# Fitting a nanobody to a helical dehydrogenase surface

This site mixes greasy side chains, which favor burial, with charged ones, which are costly to strip of water. A binder has to accommodate both. The target is an isocitrate/isopropylmalate family dehydrogenase from Methanothermobacter sp., possibly just one domain of it.

Target sequence: GSAPQIAGKNIANPTAMILTTTLMLKHLNKTQEAQKIQEALERTLLKGIMTPDLGGSASTMEMARAVKEELDNLDKN

Starting nanobody: QVQLQESGGGLVQAGGSLRLSCAASGGTSSINIMAWFRQAPGKAREFAAGILWRSGTTDYEDSVKGRFTISRDNAKNTMYLQMNSLKPEDTAVYYCAAFSLELILQGGSPSQYFYWGKGTQVTVSS

Predicted structure:
């Protein structure tokens, strides 16, 4: 017999949803908020906090939490 | 398709300095993050320094912090790594890397989101 098929668990990498959100915000003329969210995502990736499909070891929730933490940091002075 | 060309590697005595360059060409408007990775003999390729292309925000591996400075020139699509106070432990092949968030929306594999240069050798003699 062949090796079993590994069903891809769509533990969704949150990046695509976050990027889609920034596009919607830009469409709604909320460019500053969109830029802030994209910066938070980029900072999270720069730190290597990413899901296995991106080469990291974070869970979906760990990556999403890290993005929120970076977004909170950007809201401080 | 983004192409990355490193330069500036070489042989230097401990305590010396080198400046690496990475010129990007091709579809560079999609690049979000650029970084330097290094691979010492017998070791895995490891992050050394990175920069967010739009904002200029930087991050460094602890062992190079304070000695290495990453910078970019957006007009030339070129990233630099200024390496000061070099140690024999810094001996490695240094690779330029670029990362594009837009390619993630297309659902490809990670090899499609990352671009790598061929590397430039840095050798620090004691």
């Amino acid at each position: 017999g062949s090796a079993p098929q590994i069903a891809g668990k769509n533990i969704a990498n949150p990046t695509a949803m976050i990027l889609t959100t920034t596009l919607m915000l830009k469409h709604l003329n909320k460019t500053q908020e969109a830029q802030k969210i994209q910066e938070a995502l980029e900072r999270t990736l720069l730190k290597g906090i990413m899901t296995p499909d991106l080469g990291g070891s974070a869970s979906t929730m760990e990556m999403a939490r890290a993005v929120k933490e970076e977004l909170d940091n950007l809201d401080k002075n | 398709q983004v192409q990355l060309q490193e330069s500036g590697g070489g042989l230097v005595q401990a305590g010396g300095s080198l400046r690496l360059s990475c010129a990007a060409s091709g579809g560079t408007s999609s690049i979000n993050i650029m970084a330097w990775f290094r691979q010492a003999p017998g070791k895995a390729r490891e992050f050394a320094a990175g920069i967010l292309w739009r904002s200029g925000t930087t991050d460094y591996e602890d062992s190079v912090k304070g000695r290495f400075t990453i910078s970019r020139d957006n007009a030339k699509n070129t990233m630099y790594l200024q390496m000061n106070s070099l140690k024999p432990e810094d001996t490695a092949v240094y690779y330029c890397a670029a990362f594009s968030l837009e390619l993630i929306l297309q659902g490809g594999s990670p090899s499609q989101y990352f671009y790598w240069g061929k590397g430039t050798q840095v050798t620090v003699s004691s």

All structures and binding outcomes here come from computation, not measurement. Residues are numbered sequentially along each chain, not by an antibody scheme. Each variant is made from and compared with the template, the best design so far.

## The CDR3 flank and CDR2

Problem: Binder Y113, in the CDR3 loop, rests against target L54. What does Y113L do?

Solution: It is predicted to diminish binding, so Y113 stays. Leucine only grazes L54, and binder I104 loses that contact too, despite new packing on target A16. The aromatic ring probably supplies reach that leucine lacks.

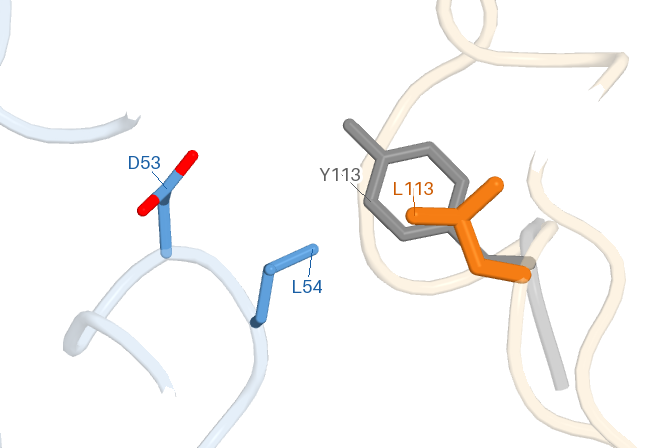
Y113L near target D53 and L54, with the old side chain gray, the new one orange and target residues blue. Only one of the repeated predictions is pictured each time, with dashes for its possible hydrogen bonds; the discussion ignores those that don't recur across predictions.

Problem: Binder L52, in CDR2, lies across target E42, R43 and L46. How does L52I fare?

Solution: Predicted affinity is about the same, and the template keeps leucine. Isoleucine, equally large and nonpolar, covers the same residues.

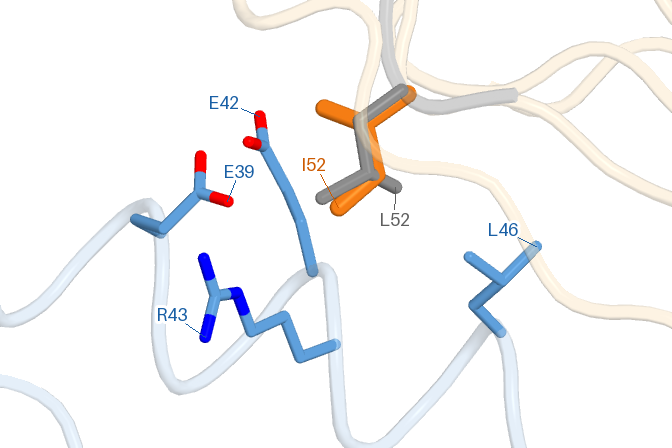
L52I beside target E39, E42, R43 and L46.

Problem: Neighboring binder I51 only brushes target L46. What follows from I51Y?

Solution: The variant comes out behind in the prediction. Tyrosine adds no real contact, and binder I104 loses target L54. The local contacts do not explain the decline.

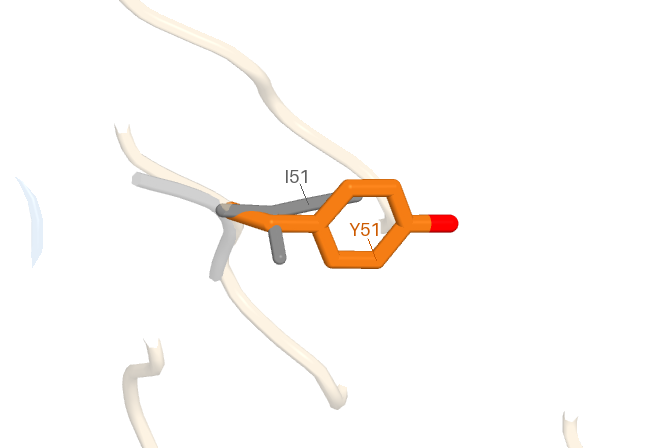
I51Y, with no target residue close enough to draw.

Problem: What happens when L52A+Y113R alters both loops?

Solution: The calculation strongly disfavors the pair and cannot place the nanobody reliably. Alanine may leave target L46 uncovered, while arginine brings charge toward target L54, but their effects cannot be separated.

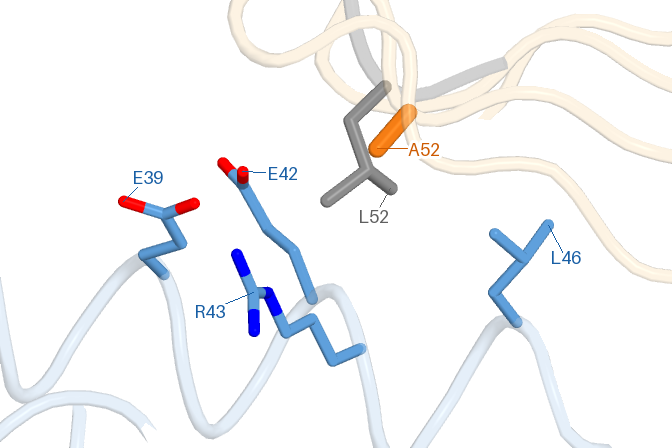
The L52A mutation with target E39, E42, R43 and L46.

## The leucine patch and the charged helix

Problem: Binder L101, in CDR3, nestles among target L19, L41, E42 and L45. What is the effect of L101Q?

Solution: Predicted affinity is far lower, and no dependable complex emerges. Burying a polar amide among these leucines probably costs hydrogen bonds to water with little in return.

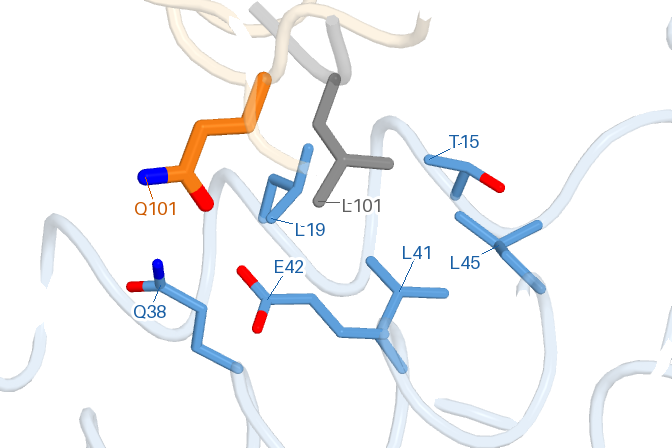
L101Q amid target T15, L19, L41, E42 and L45.

Problem: How does L52H, which puts a ring in CDR2, compare?

Solution: It falls far behind in the prediction, with no clear binding arrangement. A rigid, polar ring may fit poorly where leucine and isoleucine both lie against target E42, R43 and L46.

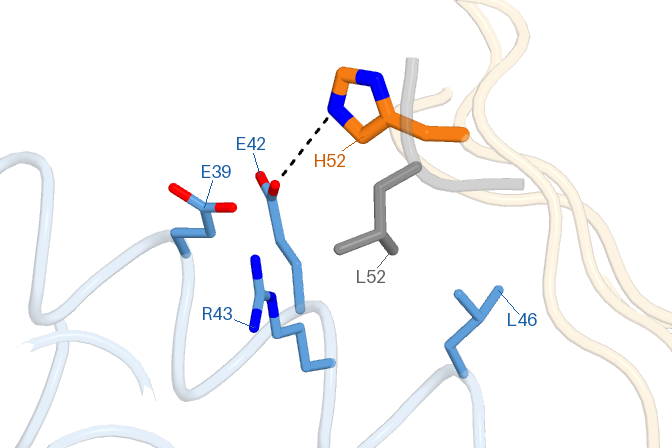
L52H near target E39, E42, R43 and L46.

## Around target L45, L46 and M50

Problem: What does F99L+F114W, which shrinks one CDR3 side chain and enlarges another, do?

Solution: The pair is predicted to boost binding and becomes the template. Binder F114 hardly reaches target L54, whereas tryptophan packs against target M50 and hydrogen-bonds to the L54 backbone. Its larger ring carries an NH donor that phenylalanine lacks. Meanwhile, binder position 99 loosens its contact with target L45. The tryptophan contacts are a plausible cause, but neither mutation is tested alone.

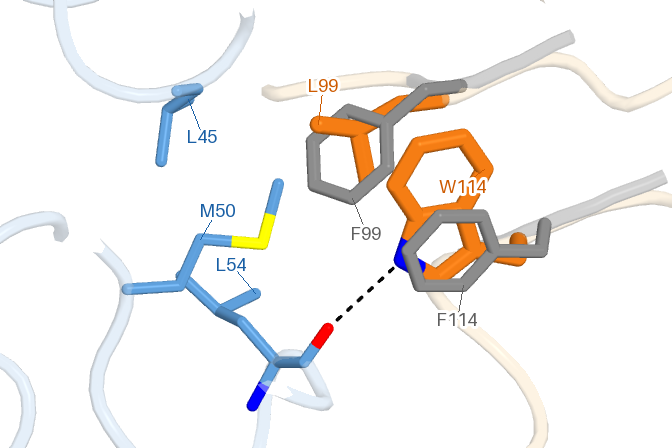
F99L+F114W with target L45, M50 and L54.

Problem: Binder T57, in CDR2, now skims target E39, R43 and L46. Does T57N matter?

Solution: The prediction hardly moves, and T57 stays. Asparagine settles against R43 without evident benefit.

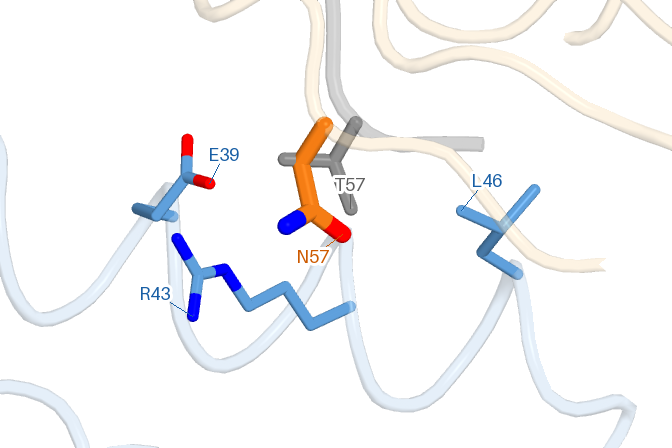
T57N beside target E39, R43 and L46.

Problem: How does the CDR2 pair L52Q+D59E fare?

Solution: It comes out level in the prediction and is not carried forward. Glutamine keeps contact with target L46 and hydrogen-bonds to target E39 and E42. The longer binder E59 adds target K47 to its L46 contact. Binder S55 loses its hydrogen bond to E39 and binder I104 leaves target L54, so gains and losses may cancel.

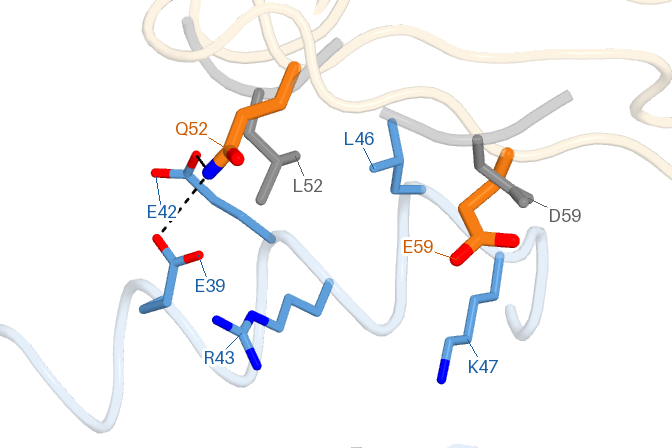
L52Q+D59E along target E39, E42, R43, L46 and K47.

Problem: In CDR1, binder N32 hydrogen-bonds to target E42, and binder I33 leans on target L45. What comes of N32P+I33M?

Solution: It is predicted to diminish binding sharply, leaving the nanobody's placement uncertain. Proline removes the amide side chain and constrains the backbone, while methionine replaces a branched shape with a flexible one. Either or both could be responsible.

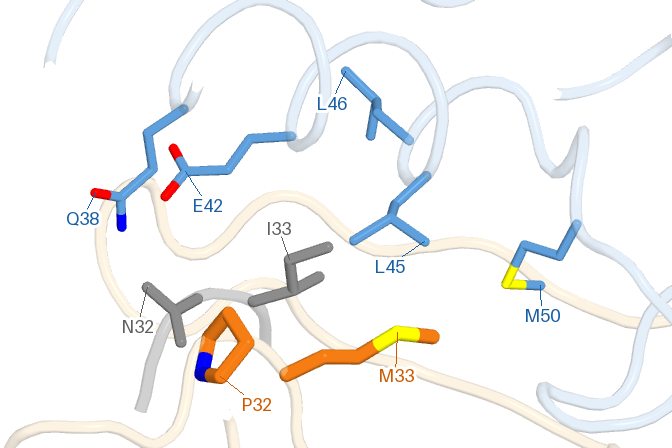
N32P+I33M near target E42, L45 and L46.

## Along the CDR3 loop

Problem: Binder P110 touches the acidic target D53. What does P110K bring?

Solution: Predicted affinity is essentially unchanged, and proline stays. Lysine finds no lasting partner despite its opposite charge. Binder L101 and W114 also lose target L41 and M50, respectively, at little apparent cost.

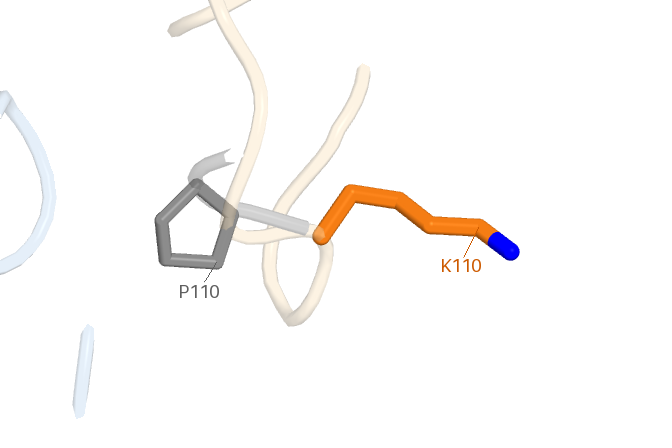
P110K, with the old binder laid onto the new pose and no target residue close enough to draw.

Problem: Binder L105 sits against target A16 and L19. How does its isomer, in L105I, compare?

Solution: The calculation favors it, and it becomes the template. Isoleucine keeps L19 but gives up A16. Elsewhere, binder I33, T57 and L101 gain target L46, R43 and T15, respectively, while L101 loses target L41 and binder I104 loses target L54. Branching nearer the backbone may let the whole interface settle differently.

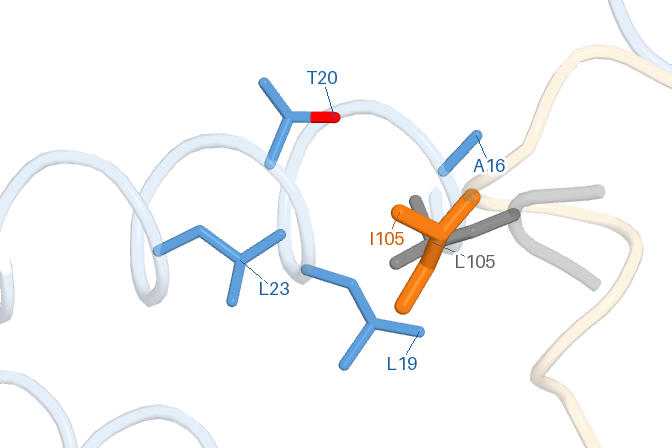
L105I with target A16, L19, T20 and L23.

## The glutamate pair and the patch at target T15

Problem: Target E39 and E42 lie near binder position 52. What does a positive charge, from L52R, do?

Solution: Predicted affinity is much lower. Arginine keeps target L46 and forms salt bridges with both glutamates, but approaches the positive target R43. Binder S55 and T57 lose their hydrogen bonds to E39, and T57 leaves R43. Repulsion and these losses probably outweigh the salt bridges.

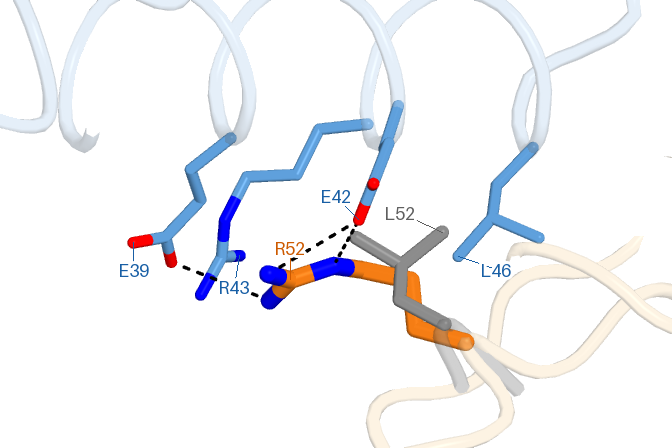
L52R among target E39, E42, R43 and L46.

Problem: Binder I33 covers target L45 and L46, and binder I104 covers target T15 and A16. How does I33N+I104H fare?

Solution: It is heavily disfavored by the calculation, which finds no trustworthy pose. Both mutations put polar groups on largely nonpolar surfaces, a likely cost that cannot be assigned to either alone.

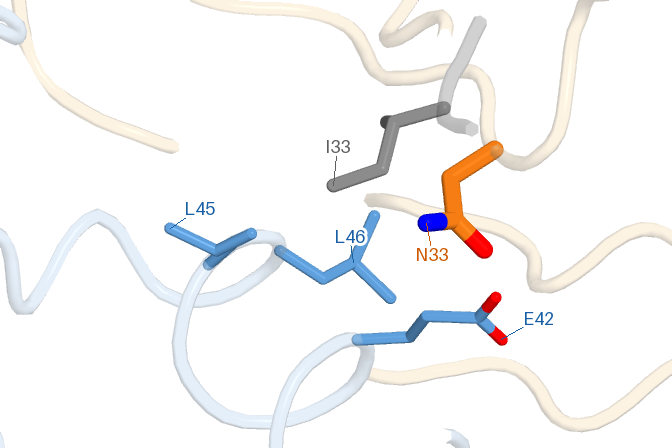
The I33N mutation near target E42, L45 and L46.

Problem: What happens with L52R+T58S, at two CDR2 positions?

Solution: The variant comes out behind the template in the prediction. Serine, like threonine, scarcely meets target L46. The pose shifts, yet arginine again pairs with the glutamates close to target R43, and binder S55 and T57 again lose their hydrogen bonds.

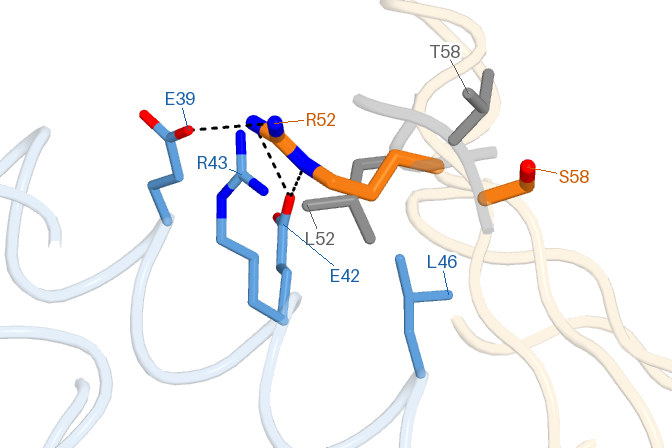
L52R+T58S with target E39, E42, R43 and L46.

Problem: And what of L52R+I104F, which spans CDR2 and CDR3?

Solution: It is predicted to diminish binding, so the template stands. Phenylalanine keeps target T15 and trades A16 for L19 and L54, while arginine brings the same salt bridges, nearby like charge and lost hydrogen bonds. The drop is smaller than with L52R alone, perhaps through broader packing, but I104F is untested by itself.

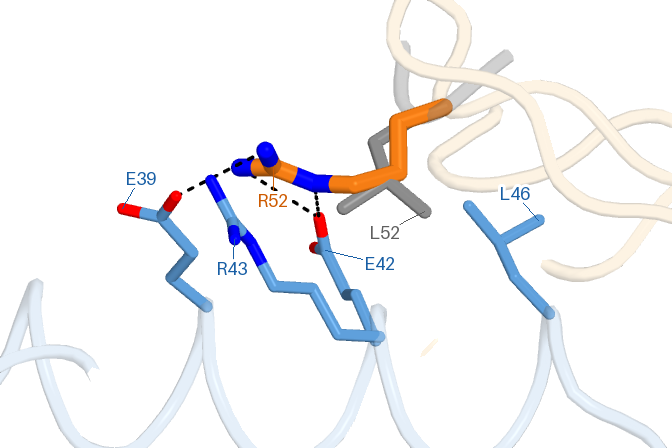
The L52R mutation of this pair beside target E39, E42, R43 and L46.

## What the target wants

The best design carries F99L+L105I+F114W. It comes out far ahead of the start in the prediction, and its interface is modelled with moderate confidence.

Final nanobody: QVQLQESGGGLVQAGGSLRLSCAASGGTSSINIMAWFRQAPGKAREFAAGILWRSGTTDYEDSVKGRFTISRDNAKNTMYLQMNSLKPEDTAVYYCAALSLELIIQGGSPSQYWYWGKGTQVTVSS

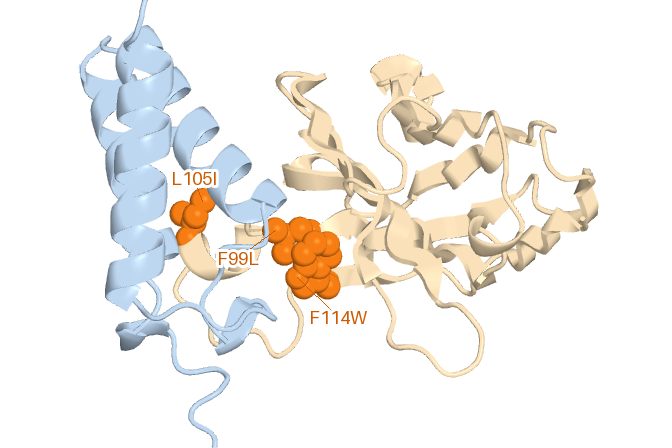
The final complex, with the target pale blue, the binder pale orange and side chains that differ from the start as orange spheres.

The predictions favor nonpolar side chains over the target's leucine-rich surface: binder I33 and L99 on target L45, and binder L101, I104 and I105 across target T15, A16 and L19. Shape matters too, since isoleucine is preferred to leucine at 105. Near target M50 and L54, they favor large aromatics: binder Y113, and W114 in combination with L99.

On the charged helix, the predictions favor a medium-sized, uncharged residue at binder 52. Leucine and isoleucine both serve, as does glutamine alongside D59E. Small polar binder residues supply the hydrogen bonds, N32 to target E42, and S55 and T57 to target E39.

The calculations argue against arginine or histidine at binder 52, glutamine at 101, tyrosine at 51 and leucine at 113, as well as the pairs L52A+Y113R, N32P+I33M and I33N+I104H. Adding positive charge near the target's acids brings no predicted gain at either 52 or 110.